# Reshaping a nanobody against a DUF1643 domain-containing protein

The target is a DUF1643 domain-containing protein.

Target sequence: MSAIISECGKYRYRLDRDCSPPFEGSKVYAYFGVNPSTADASTDDATVRKWRGFTERNGGHRFIVGNVFCYRATDVKELRKVDDPFGPESVDYFQSILAEADILVPCWGSLSKLPKHLRGCPPQLLQWMLRSGKPVMCFGLTRCDQPKHPLMLGYDTPLQELAGSW

Starting nanobody, numbered sequentially along the chain: EVQLVESGGGVVQPGRSLRLSCAASGFTIETSTMHWVRQAPGKGLEWIGNIGFLGYTQYNPSLKSLVTISRDDSTNTLYLQMNSLRAEDTAIYYCARRTKGLSRDLSDFDSWGKGTLVTVSS

Co-folded model of the target and the binder:
Amino acid sequence: MSAIISECGKYRYRLDRDCSPPFEGSKVYAYFGVNPSTADASTDDATVRKWRGFTERNGGHRFIVGNVFCYRATDVKELRKVDDPFGPESVDYFQSILAEADILVPCWGSLSKLPKHLRGCPPQLLQWMLRSGKPVMCFGLTRCDQPKHPLMLGYDTPLQELAGSW
Amino acid sequence: EVQLVESGGGVVQPGRSLRLSCAASGFTIETSTMHWVRQAPGKGLEWIGNIGFLGYTQYNPSLKSLVTISRDDSTNTLYLQMNSLRAEDTAIYYCARRTKGLSRDLSDFDSWGKGTLVTVSS
């Protein structure tokens, strides 16, 4: 278990979890939510447990958690007043996750809870993923064509490719 | 090597709109925070705004209703749209780069263009 948190404590750039030792054909998954909570990143919450379960069932030995915004907040509405929702290292860590992962999984859900001025950012991050040359998978799309968040999904929910849907 | 070249300046009548361009080379603007700054005759530098990661923009509050910053990542070009121009908008307009963070401290910018002059005159 590890997490990369800024020196000031305001940003979490990535969180790493091992599921098993690597095995033949095993994959590294990267999941991207909206933003990290202020909860302790050394303890798995319900969403991290879901990502572990999906990773294990889809032939993954390790997963990485990134986010659109790296600023730690329990309520995403707090981002409205934040001057820098990304943090100074966000580009570098995002690029390192893209390089390290085998499969990219956007899963930030509906944008309706996000402050209005930030709603353009998740589609831009999706474009970065699609240009990476790595497979981009999701748990399905919301009614507003956003990749579903896994928290309320059963483990029988298939990953599906996002090719051609942007 | 990093180069920033502004264009689109010139003489424009009050009340009109103008779009400035900044052609960037030697780096990808999508991975940097790009800024617009201006200097009116006899005045100091005034920060206009920026565009950074994932297209996130910030503006000088005194100018935010008058300007829009955008970029075209396919042509590596930064834009400044200015509307309802006034005589006090007469200035040299610069684009500038900061590779990391969102600092607005002009001493932290690592590359500057040479500027393009905008004169608002009737």
């Amino acid at each position: 278990m590890s997490a990369i948190i800024s020196e000031c404590g305001k940003y979490r750039y990535r969180l790493d979890r091992d599921c098993s030792p690597p095995f033949e054909g095993s994959k590294v998954y990267a999941y991207f939510g909206v933003n990290p909570s202020t909860a302790d990143a050394s303890t798995d919450d319900a969403t991290v447990r879901k990502w572990r379960g999906f990773t294990e069932r889809n032939g993954g030995h390790r997963f990485i958690v990134g986010n659109v915004f790296c600023y730690r907040a329990t309520d995403v509405k707090e981002l409205r007043k934040v001057d820098d929702p990304f943090g100074p290292e966000s580009v570098d860590y995002f690029q390192s996750i893209l390089a390290e992962a085998d499969i990219l999984v956007p899963c930030w859900g509906s944008l309706s809870k996000l402050p209005k001025h930030l709603r353009g950012c998740p589609p831009q991050l999706l474009q970065w993923m699609l240009r990476s040359g790595k497979p981009v998978m999701c748990f399905g799309l919301t009614r507003c064509d956003q990749p579903k968040h896994p928290l309320m999904l059963g483990y029988d929910t298939p990953l599906q490719e996002l090719a051609g849907s942007w | 090597e990093v180069q920033l070249v502004e264009s689109g300046g010139g003489v424009v009548q009050p009340g009109r709109s103008l779009r400035l361009s900044c052609a960037a080379s030697g780096f990808t603007i999508e991975t940097s925070t790009m800024h617009w700054v201006r200097q009116a005759p006899g005045k100091g530098l005034e920060w206009i705004g920026n565009i950074g990661f994932l297209g996130y923009t910030q503006y000088n509050p005194s100018l935010k209703s008058l300007v829009t910053i955008s970029r075209d990542d396919s042509t590596n070009t930064l834009y400044l749209q200015m509307n309802s121009l006034r005589a006090e908008d007469t200035a040299i307009y610069y684009c500038a780069r900061r590779t990391k963070g969102l600092s607005r401290d002009l001493s932290d910018f690592d590359s500057w263009g040479k500027g393009t002059l905008v004169t608002v005159s009737s």

Nothing here is measured: every structure and every effect on binding is a computed prediction.

## CDR3 and the target's acidic residues

Following the replacement K100Y in the binder's CDR3, predicted binding is greatly reduced against the reference, the best design so far, which here is the starting nanobody. The lysine forms a salt bridge with target D92 that tyrosine cannot make. The mutant cannot be placed on the target with confidence, so it is unclear whether that lost charge is the cause.

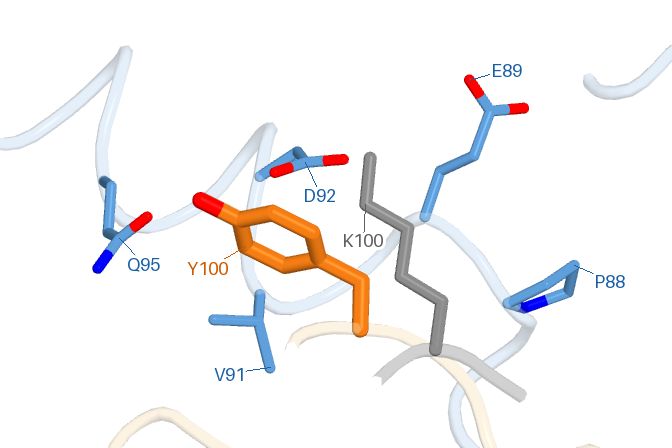
K100Y near target P88, V91, D92 and Q95, with the old side chain in gray, the new one in orange and target residues in blue. Here and below, any dashes link polar atoms that lie close in one sampled model; only those that persist from model to model count as bonds in the text.

Taken on its own, R104S appears binding-neutral in the prediction. The arginine's salt bridge with target D83 disappears, serine finds no lasting partner, and binder Q58 loses its hydrogen bond to the D83 side chain. These interactions seem dispensable, perhaps because water can take their place. The reference keeps R104.

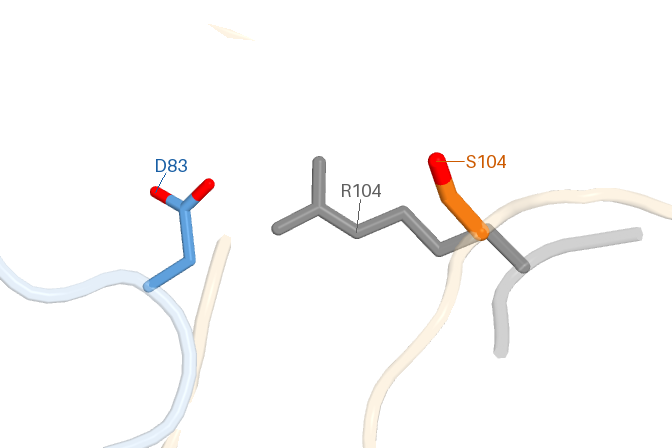
R104S beside target D83.

The G101K mutant is predicted to underperform the reference. Glycine and lysine both only graze target P88, and binder R104 loses its salt bridge with target D83. Since R104S gives up that bridge at no cost, the contacts do not explain the decline.

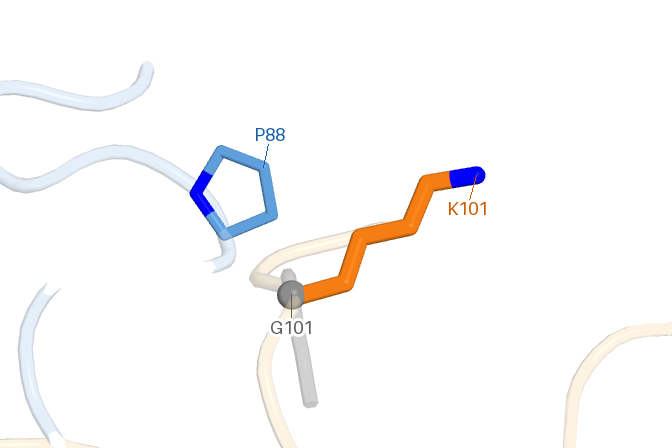
G101K beside target P88.

Carrying R98G, the binder is improved in predicted binding, and this mutant becomes the reference. Neither residue has a sustained contact with the target, so the effect may be indirect, through the shape or flexibility of CDR3. The salt bridge from binder K100 to target D92 is lost here, which suggests that K100Y suffers from something more than breaking it.

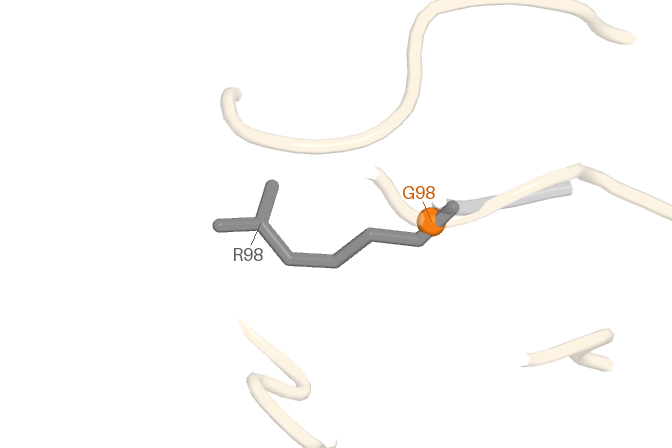
R98G, with no target residue close enough to be drawn.

## CDR1, CDR2 and the surface around target F86 and W128

If Y56F is engineered into CDR2, the target is expected to find the binder an essentially unchanged partner. Tyrosine rests against target P85, F86, H117 and L118, and phenylalanine keeps all but H117. The ring seems to do the work here, with little help from the hydroxyl. Y56 stays.

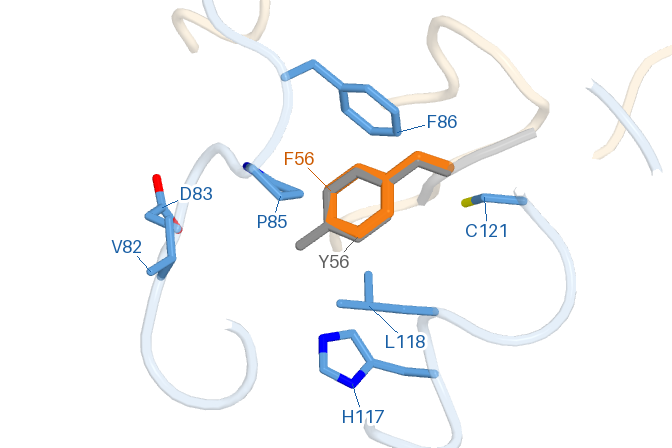
Y56F among target P85, F86, H117 and L118.

Following T31N in CDR1, modelled binding is about the same. Threonine lies against target V91 and W128, while asparagine keeps V91, leaves W128 and forms a hydrogen bond to target Q95. Binder F53 also picks up target S90. The gains and the loss plausibly cancel, and the reference retains T31.

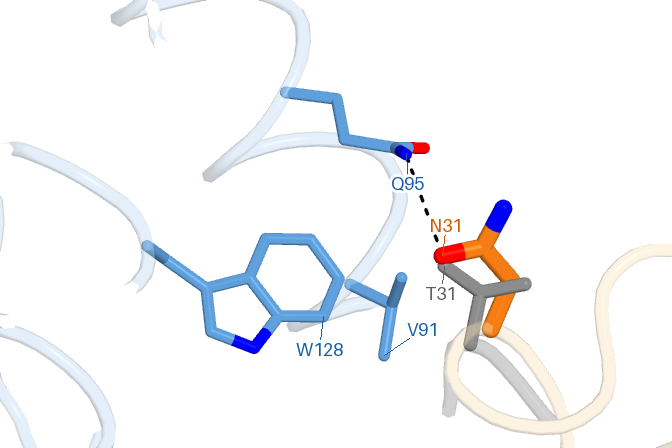
T31N with target V91, Q95 and W128.

On its own, F53M appears to disfavor binding in the model. The CDR2 phenylalanine sits among target F86, V91, F94 and W128. Methionine reaches all of these plus S90, and binder L54 gains contact with target W128, so lost partners are not the explanation. A flat, rigid ring probably suits these largely aromatic surroundings better than a flexible chain.

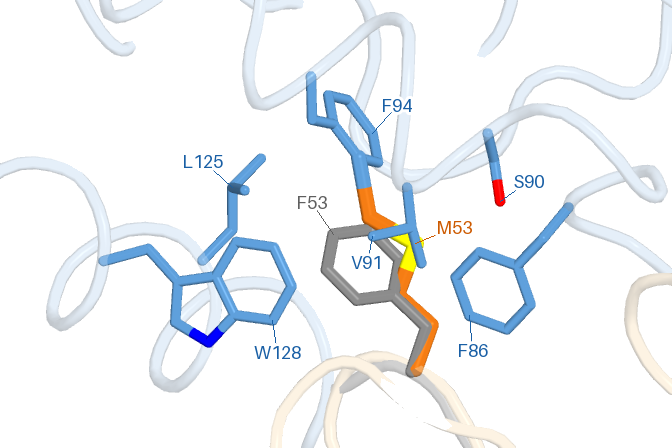
F53M among target F86, S90, V91, F94 and W128.

Set against the reference, the G55L mutant is predicted to outperform it, and takes its place. Glycine offers the target no stable contact, whereas leucine leans on Q124 in a target helix. Covering this extra surface is the likely benefit. The salt bridge from binder R104 to target D83 is lost, again suggesting that it matters little.

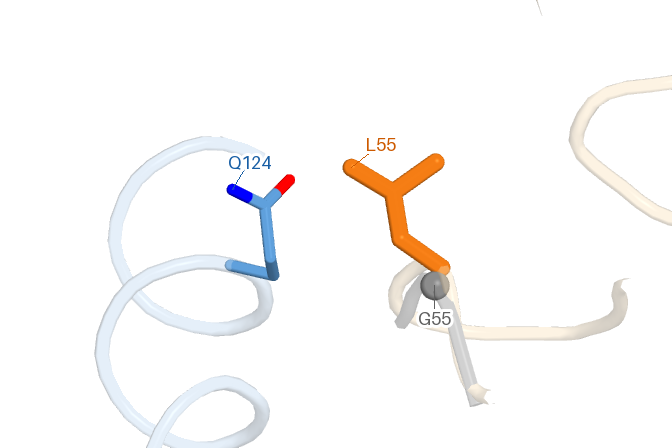
G55L beside target Q124.

## Contacts at target D83, D84 and Q124

Carrying Q58Y and L102K together, the binder is severely impaired in predicted binding. Binder Q58 hydrogen-bonds to the backbone of target D83, and tyrosine bonds to its side chain instead. Binder L102 rests on target D84, but lysine settles on no partner despite the nearby acids. Elsewhere, binder F53 trades target L125 for S90, and binder K100 regains its bridge to target D92. The blame cannot be divided between the replacements, but placing a positive charge near aspartates clearly does not guarantee a salt bridge.

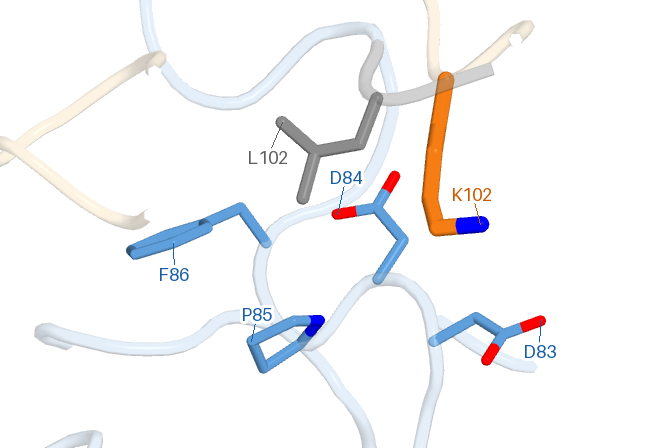
L102K near target D83, D84, P85 and F86.

If L55R is built into the reference, the target is predicted to hold the binder about as tightly as before. Arginine still lies against target Q124 and adds a hydrogen bond to it, while binder F53 loses touch with target L125. Arginine's long hydrocarbon stem may stand in for leucine, so reaching Q124 seems more important than charge. L55 is retained.

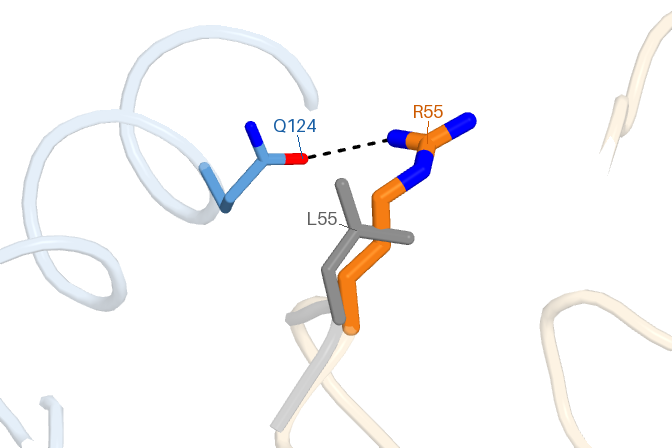
L55R beside target Q124.

## Between target F86 and the helical residues from H117 to R131

Following E30M and L54Y together, computed binding is sharply reduced. In CDR1, E30 forms a salt bridge with target R131 and both touches and hydrogen-bonds to target W128; methionine keeps only the packing. In CDR2, L54 fits among target F86, C121, Q124 and L125, and tyrosine loses Q124. Binder T31 and Y56 also let go of target V91 and P85, respectively, while binder L102 gains target F86. The interface seems to shift, though this mutant alone cannot show which replacement is responsible.

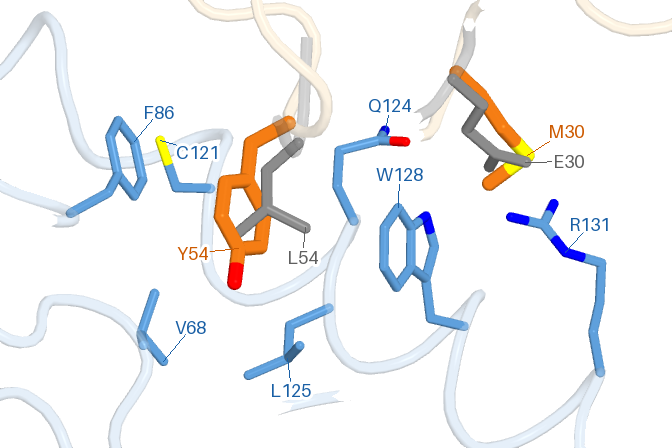
E30M and L54Y with target F86, C121, Q124, L125, W128 and R131.

Taken alone, Y56W is predicted to disfavor binding. In the current reference, tyrosine contacts target P85, F86, H117, L118 and C121, and tryptophan keeps all but C121. Given that phenylalanine is tolerated, the site seems to suit a single six-membered ring better than the bulkier indole.

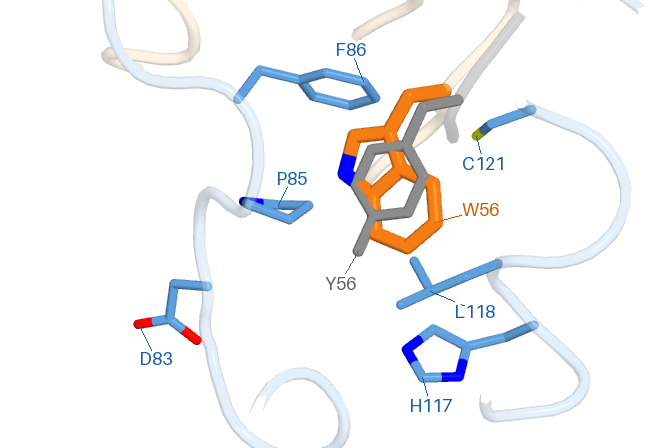
Y56W among target P85, F86, H117, L118 and C121.

The F53Y mutant roughly matches the reference in modelled binding and is not carried forward. The ring stays on target F86, V91 and W128, gives up F94 and L125, and gains S90, while binder L54 picks up target W128. The hydroxyl may nudge the ring toward more polar surroundings. Beside F53M, this result supports a preference for an aromatic side chain.

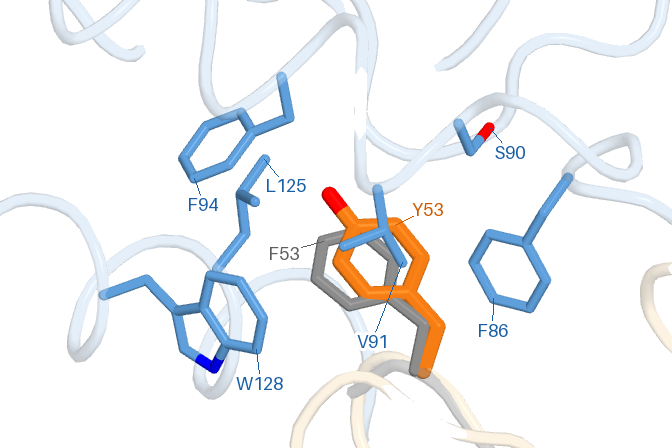
F53Y among target F86, S90, V91, F94, L125 and W128.

With L54Y as its only replacement, the binder is heavily impaired in predicted binding. Tyrosine keeps target F86, C121 and L125, loses Q124, and gains a hydrogen bond to the backbone of target V68. Binder L102 adds contact with target F86 and a backbone hydrogen bond to target D84. However, binder F53 comes away from target F86 and L125, and binder Y56 from target P85. The larger ring probably displaces its neighbors at a cost the new bonds cannot repay. L54Y alone could thus account for the result of its pairing with E30M.

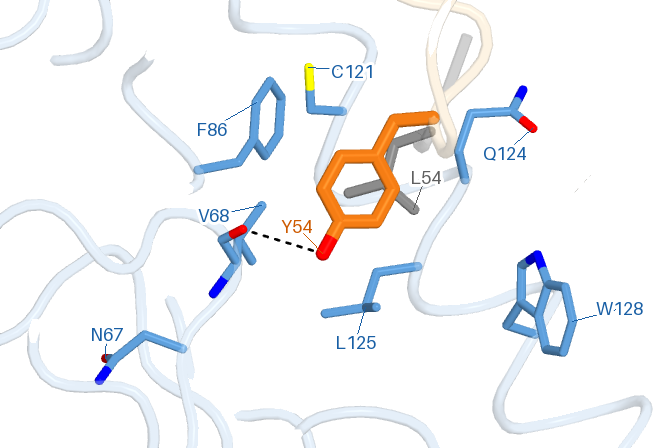
L54Y among target V68, F86, C121, Q124 and L125.

If E30M and L54A are introduced together, the target is expected to find the binder a looser partner. Methionine again touches target W128 but forfeits the hydrogen bond to it and the salt bridge to target R131. Alanine keeps target F86, C121 and L125 but not Q124, and binder F53 gains target S90. With E30M present in both pairs, alanine does less harm than tyrosine, suggesting that underfilling this site is easier to bear than overfilling it. The cost of E30M itself remains unknown.

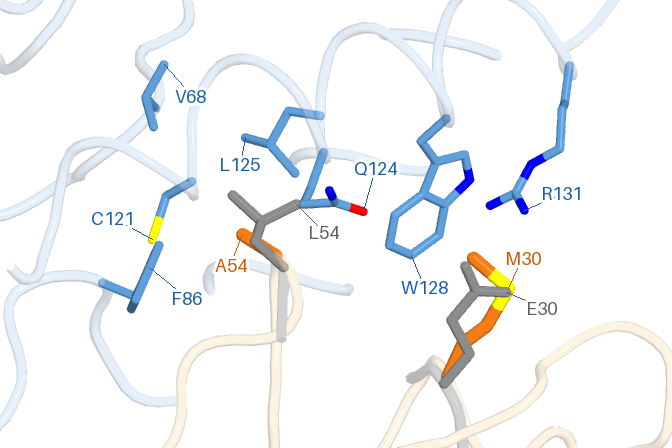
E30M and L54A with target F86, C121, Q124, L125, W128 and R131.

Following F53W and L102V together, predicted binding is enhanced, and the mutant becomes the reference. Tryptophan retains target F86, V91, F94 and W128, though not L125. Valine touches target D83 as well as D84, which leucine already reaches. Binder Y56 leaves target H117 and gains a hydrogen bond to the backbone of target D83. A broader ring among the aromatics and a compact side chain against the loop could each help, but neither is tested alone.

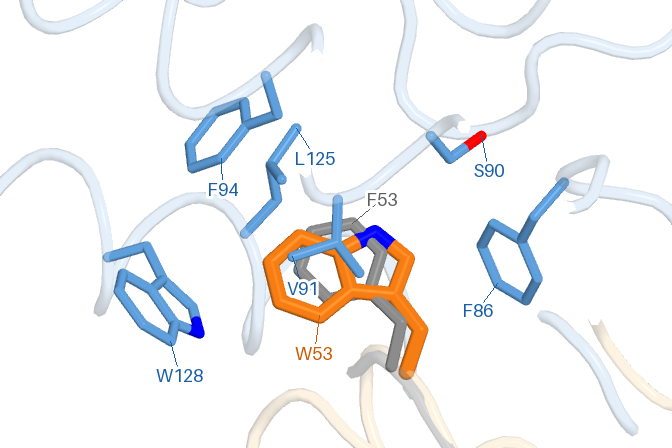
F53W among target F86, V91, F94, L125 and W128.

Taken on its own in this new reference, L54Y appears to disfavor binding strongly in the prediction. Tyrosine again exchanges contact with target Q124 for a hydrogen bond to the backbone of target V68. Binder W53 loses target F86, binder T31 loses target V91, and binder Y56 loses its bond to target D83 while regaining H117. A new bond between the backbones of binder G101 and target P88 does not compensate. Crowding remains the likely cause, with either ring at binder position 53.

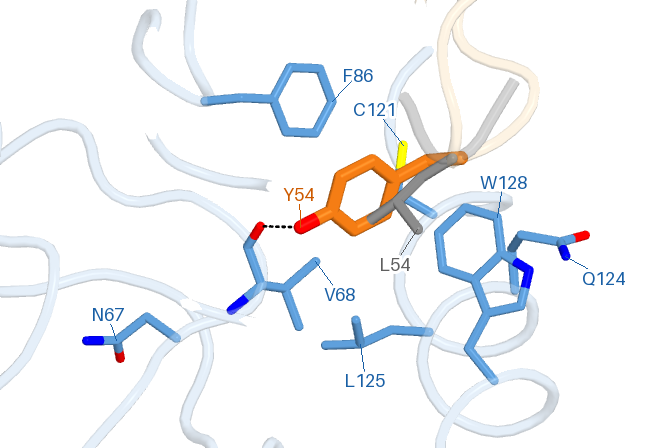
L54Y with target V68, F86, C121, Q124, L125 and W128.

## The whole interface

The best design carries F53W, G55L, R98G and L102V. It is predicted to bind far better than the starting nanobody, and its interface is modelled with confidence.

Final sequence: EVQLVESGGGVVQPGRSLRLSCAASGFTIETSTMHWVRQAPGKGLEWIGNIGWLLYTQYNPSLKSLVTISRDDSTNTLYLQMNSLRAEDTAIYYCARGTKGVSRDLSDFDSWGKGTLVTVSS

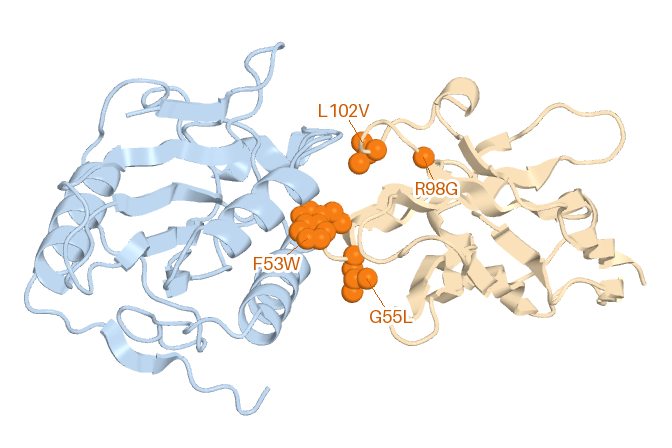
The final complex, with the target in pale blue, the binder in pale orange and the side chains that differ from the start as orange spheres.

The predictions favor a binder whose CDR2 lays hydrophobic side chains across target F86 and the neighboring helices. They favor an aromatic ring at binder position 53, leucine at 54, a side chain that reaches target Q124 at 55, and tyrosine or phenylalanine at 56.

Around this core, the favored design has E30 paired with target W128 and R131, T31 against target V91 and W128, Q58 bonded to target D83, and V102 against target D83 and D84. Asparagine also serves at position 31, while positions 30, 58 and 102 are never varied alone. In CDR3, the predictions prefer glycine to arginine at 98 and to lysine at 101.

Above all, they argue against tyrosine at 54 or 100 and the combination of Q58Y with L102K, and less strongly against methionine at 53, tryptophan at 56 and E30M with L54A. On this target, a good fit around F86 seems to count for more in predicted binding than extra hydrogen bonds or CDR3 salt bridges.